# Designing a minibinder for a Vulcanisaeta electron transfer flavoprotein

The target is an electron transfer flavoprotein subunit alpha/FixB family protein from Vulcanisaeta, possibly a single domain: MSEWRGISVFIEQDNGELEGASLEVLTRAGELGRKFNEDVLGILLGHELKNIAKESSQYGADKLIVVNHPDLRHYNSDAYTEVMAYLINKYRPRYLLLPATRNSRDLAGRLAVRFRLV

The starting binder has 87 residues: MVIVIPIDEKEVEEILKNGDYSSEDGEFEVRYRPEDEDAILDAFWELFKKREEEVKKDGLPVYVLEFKDGGFHVSFETAKELRKLEE

The binder pairs its first strand with the target strand around Leu64, and its second with the strand around Leu96. Its three helices lie near target Tyr86, Arg110 and Leu32, respectively. All structures and binding outcomes here come from computation, not measurement. Each mutant is built on the reference, the best design so far, and compared with it. Replaced residues belong to the binder, and their contact partners to the target.

## The helices and chain ends

What follows from valine in place of Phe44, which rests on Ala112, and tyrosine in place of Glu86, which pairs with Arg28 and touches Leu32 and Phe36?

Predicted affinity increases, making this the reference. Val44 makes little contact, while binder Tyr86 lies against Ile7, Phe36, Glu38 and Tyr95. A ring probably suits this largely hydrophobic patch, though either replacement could be responsible.

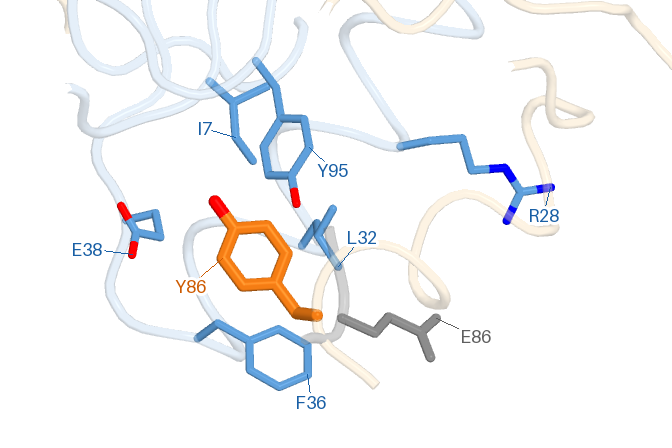
Tyrosine (orange) in place of Glu86 (gray), with target residues including Ile7, Phe36 and Tyr95 in blue. Each close-up shows one of several predicted models, with close polar atoms joined by dashes; the description keeps to bonds found in a majority of the models.

What about proline in place of Val2, beside Ser57 and Lys63, arginine in place of Asp20, which grazes Glu82, and alanine in place of Phe72, against Ala112 and Phe115?

The mutant is superior by the score, and all three are kept. Pro2 adds Asp62 and Leu64 to its partners, Arg20 approaches the like-charged Arg114, and Ala72 makes only light contact. Proline may seat the first strand better, but its effect is not isolated.

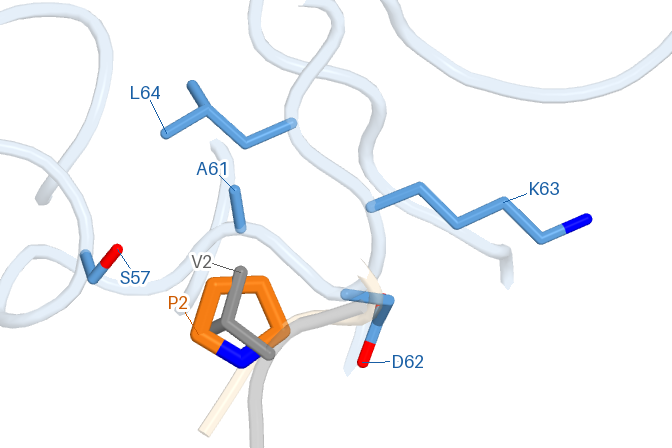
Proline in place of Val2, beside target Ser57, Asp62, Lys63 and Leu64.

## The paired strands and their surroundings

How does the binder fare with histidine in place of Leu41, on Arg110 and Val113, and tyrosines in place of Glu66, salt-bridged to Arg94, and Phe67, among Trp4, Ile88, Pro93, Leu96 and Phe115?

Predicted affinity decreases. His41 hydrogen-bonds to Asp106, but Tyr66 loses the salt bridge and Tyr67 loses a backbone bond to Arg94. Looser anchoring of the second strand is a plausible cause.

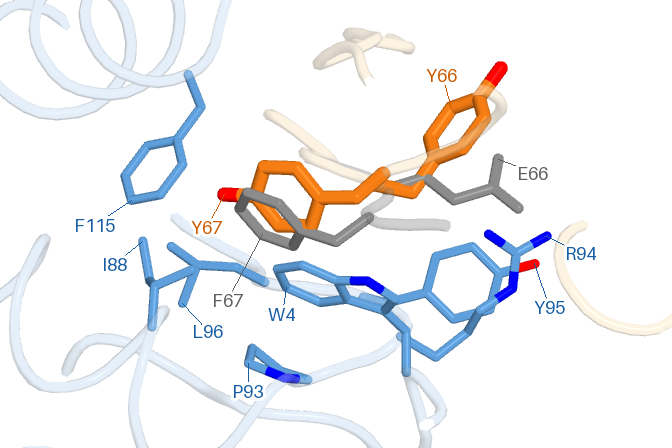
Tyrosines in place of Glu66 and Phe67, near target Trp4, Arg94 and Phe115.

What comes of phenylalanine in place of Leu85, whose backbone bonds to Tyr95, and glutamine in place of Tyr86, on the patch around Phe36?

This design is inferior by the score. Phe85 reaches Ile7, Leu32 and Phe36 but gives up the hydrogen bond, and Gln86 retains only Phe36. Moving the ring one position apparently fails to make up for these losses.

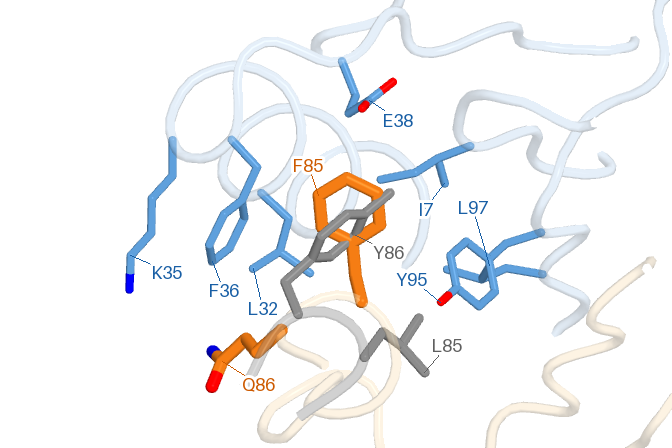
Phenylalanine in place of Leu85 and glutamine in place of Tyr86, near target Phe36 and Tyr95.

What happens with valine in place of Phe48, against Arg105, Ala108 and Gly109, glutamine in place of Glu66, paired with Arg94, and valine in place of Asp69, which brushes Trp4?

Modelled affinity decreases. Val48 has no lasting contact, and neutral Gln66 keeps only Tyr95. Lost bulk, lost charge or both may account for it.

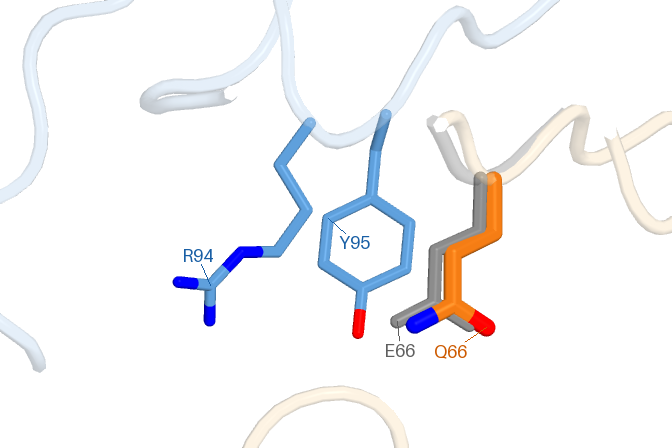
Glutamine in place of Glu66, beside target Arg94 and Tyr95.

And phenylalanine in place of Ile5, against Lys63, Ile65 and Tyr91, with methionine in place of Leu82, against Leu97?

By the score, the pair is inferior. Met82 adds Arg28, but Phe5 loses Tyr91, and binder Glu9 loses its backbone bond to Asn68. The ring may fit this strand less well than isoleucine.

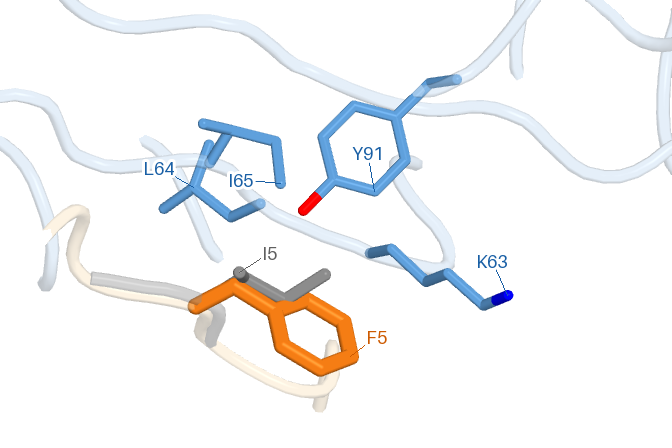
Phenylalanine in place of Ile5, near target Lys63, Ile65 and Tyr91.

What does leucine do in place of Phe67, in the pocket lined by Trp4, Ile88 and Phe115?

Predicted affinity is about unchanged, and Phe67 stays. Leu67 keeps the backbone bond to Arg94 and the pocket contacts except Leu96, suggesting that a hydrophobic side chain here need not be aromatic.

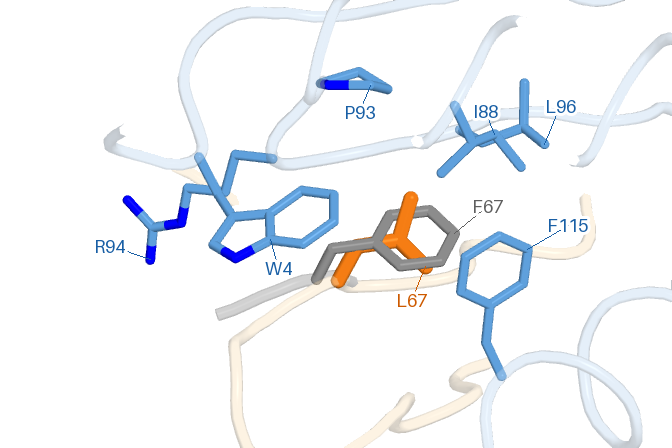
Leucine in place of Phe67, among target Trp4, Ile88 and Phe115.

How about glycine in place of Val4, which skims Leu64 and Val66, leucine in place of Glu13, hydrogen-bonded to His69, and isoleucine in place of Leu60, on Ala21 and Glu24?

Computed affinity decreases. Ile60 keeps the same partners, but Leu13 cannot form the hydrogen bond, and binder Pro2 loses much of its packing. Flexible glycine may also loosen the first strand.

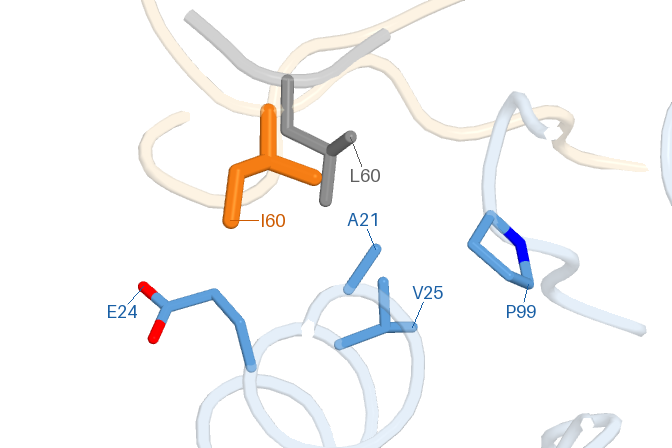
Isoleucine in place of Leu60, near target Ala21 and Glu24.

What results from threonine alone in place of Ile5, the neighbor of Lys63, Ile65 and Tyr91?

The mutant is inferior by the score. Thr5 keeps its strand pairing but packs only against Ile65, and binder Ile7 and Glu9 lose backbone bonds to Asn68. Taken with the phenylalanine mutant, this suggests that both shape and hydrophobicity count here.

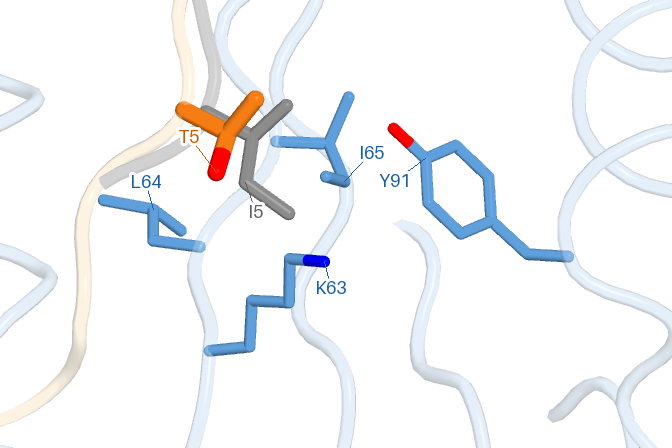
Threonine in place of Ile5, near target Lys63, Ile65 and Tyr91.

What about leucine in place of Asp8 and valine in place of Ile40, which graze Asn68 and Val113 respectively, plus histidine in place of Leu65, against Leu96 and Leu111?

The score is about level, so the reference stands. Leu8 has no stable partner, Val40 rests on Val113, and His65 keeps its strand pairing while bonding to the backbone of Ala108. That bond may offset the cost of a polar ring in hydrophobic surroundings.

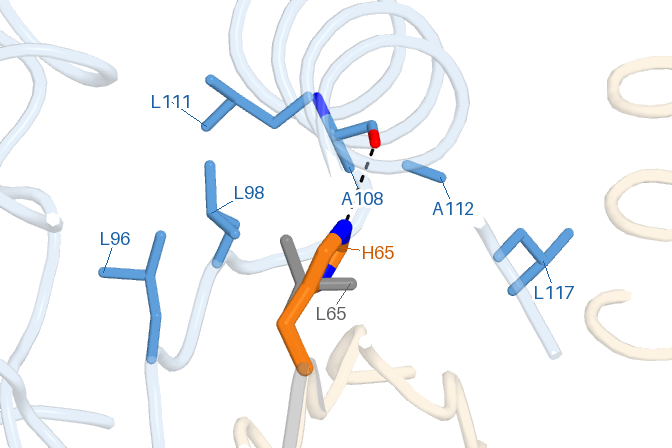
Histidine in place of Leu65, among target Leu96, Leu98 and Ala108.

## The second helix and the loops

What is the effect of phenylalanine in place of Tyr21, bonded to the backbone of target Tyr86, aspartate in place of Leu41, on Arg110 and Val113, and serine in place of Asp69, near Trp4?

Predicted affinity decreases sharply. Phe21 lacks the bonding hydroxyl and shifts to Glu82, Asp41 keeps only Val113, and Ser69 remains peripheral. The losses at positions 21 and 41 are the likelier causes, though neither is isolated.

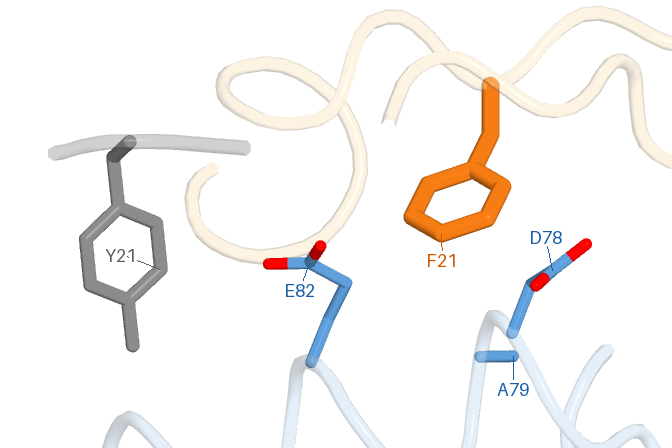
Phenylalanine in place of Tyr21, near target Asp78, Ala79 and Glu82, with the old binder overlaid on the new pose.

And valine alone in place of Leu41, which lies on Arg110 and Val113?

Predicted affinity increases, and Val41 enters the reference. It sits against Gly109 and Arg110, while binder Glu37 and Asp38 gain salt bridges to Arg114 and Arg110. A compact hydrophobic residue may seat the helix better. The same bridges appear in the inferior His41 mutant, so they do not guarantee a gain.

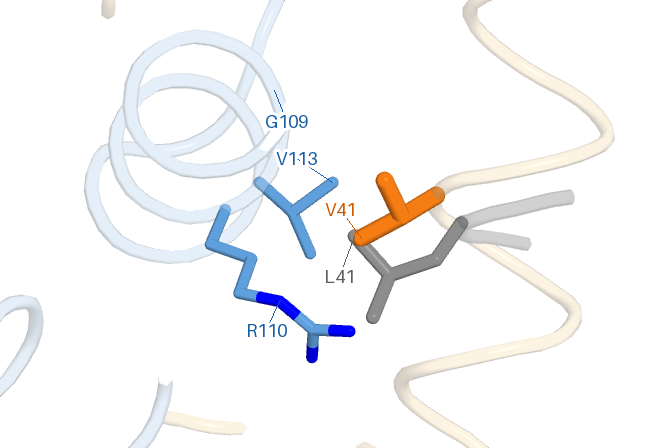
Valine in place of Leu41, beside target Gly109, Arg110 and Val113.

How does histidine do in place of Glu37, which pairs with Arg110 and Arg114?

It is inferior by the score. His37 only brushes Arg114, which suggests that these arginines favor a negative partner.

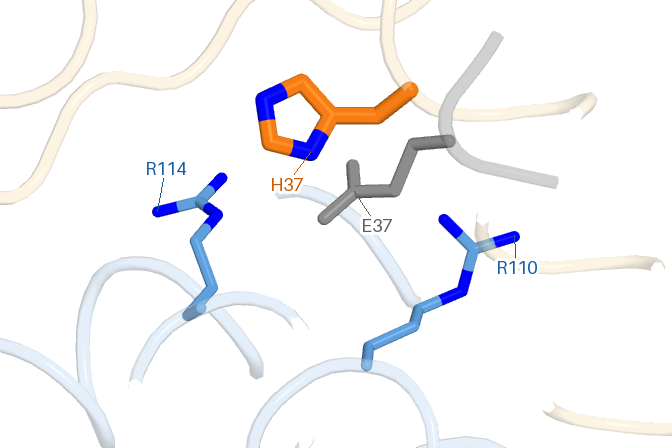
Histidine in place of Glu37, near target Arg110 and Arg114.

What of valines in place of Ser22, lightly touching Asn89, and Glu27, whose backbone bonds to Arg116?

Modelled affinity holds roughly steady, and neither is kept. Both valines make only slight contact, but new hydrogen bonds from binder Glu29 and Val30 may compensate.

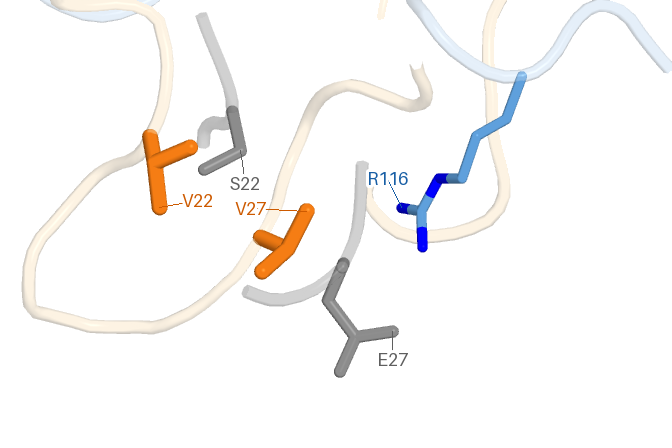
Valines in place of Ser22 and Glu27, with target Arg116.

What happens with valine in place of Phe48, now just grazing Leu117, and phenylalanine in place of His73, which skims Val118?

Predicted affinity decreases. Phe73 settles against Val118, but Val48 again lacks a steady partner, and binder Trp45 and Pro61 lose hydrogen bonds to the target. Phe48 may support its neighbors, although it is never replaced alone.

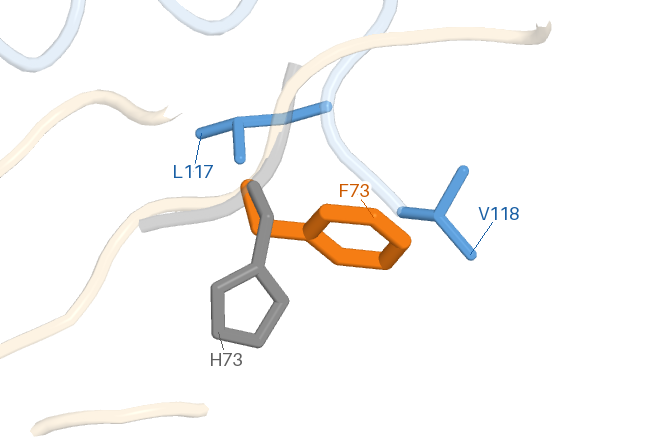
Phenylalanine in place of His73, beside target Leu117 and Val118.

What comes of proline in place of Glu24, near Asn89, isoleucine in place of Pro61, backbone-bonded to Ala100, and leucine in place of Ala79, on target Glu24?

The mutant is superior by the score and becomes the reference. Pro24 rests on Asn89, Ile61 touches Ala100 without the bond, and Leu79 spans target Glu24, Val25 and Arg28. Broader packing probably helps, but no single replacement can be credited.

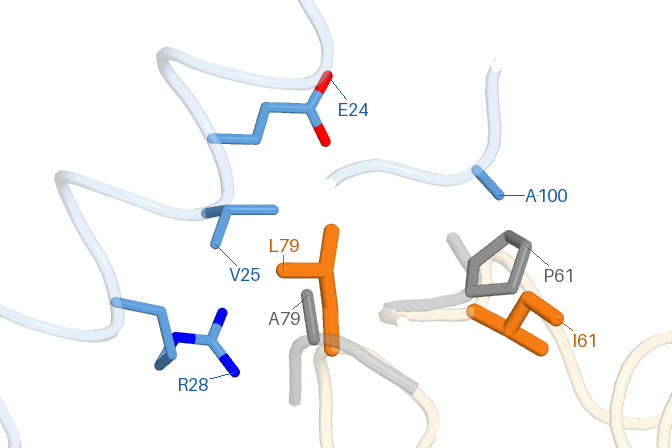
Leucine in place of Ala79 and isoleucine in place of Pro61, near target Glu24, Val25, Arg28 and Ala100.

## The whole interface

This last reference is the best overall, far superior to the start by the score, with a confidently predicted interface: MPIVIPIDEKEVEEILKNGRYSSPDGEFEVRYRPEDEDAIVDAVWELFKKREEEVKKDGLIVYVLEFKDGGAHVSFETLKELRKLYE

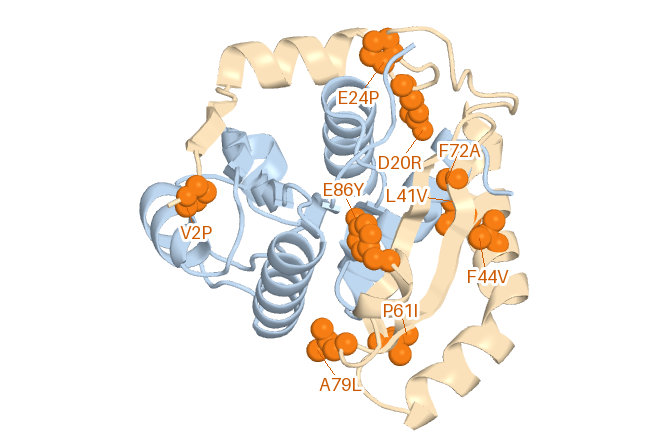
The final complex, with the target pale blue, the binder pale orange and side chains that differ from the start as orange spheres.

The predictions favor two paired strands with hydrophobic side chains: isoleucine at binder position 5 and phenylalanine or leucine at 67. They also favor compact valine at 41, an acid at 37 facing the target's arginines, and probably another at 66 facing Arg94. Pro2, Leu79 and Tyr86 extend the binder's packing, though each is supported only in combination.

Threonine at 5 and histidine at 37 are each disfavored on their own. Less certainly, the predictions argue against glycine at 4, shrinking Phe48, and removing the hydrogen-bonding groups of binder Glu13 and Tyr21.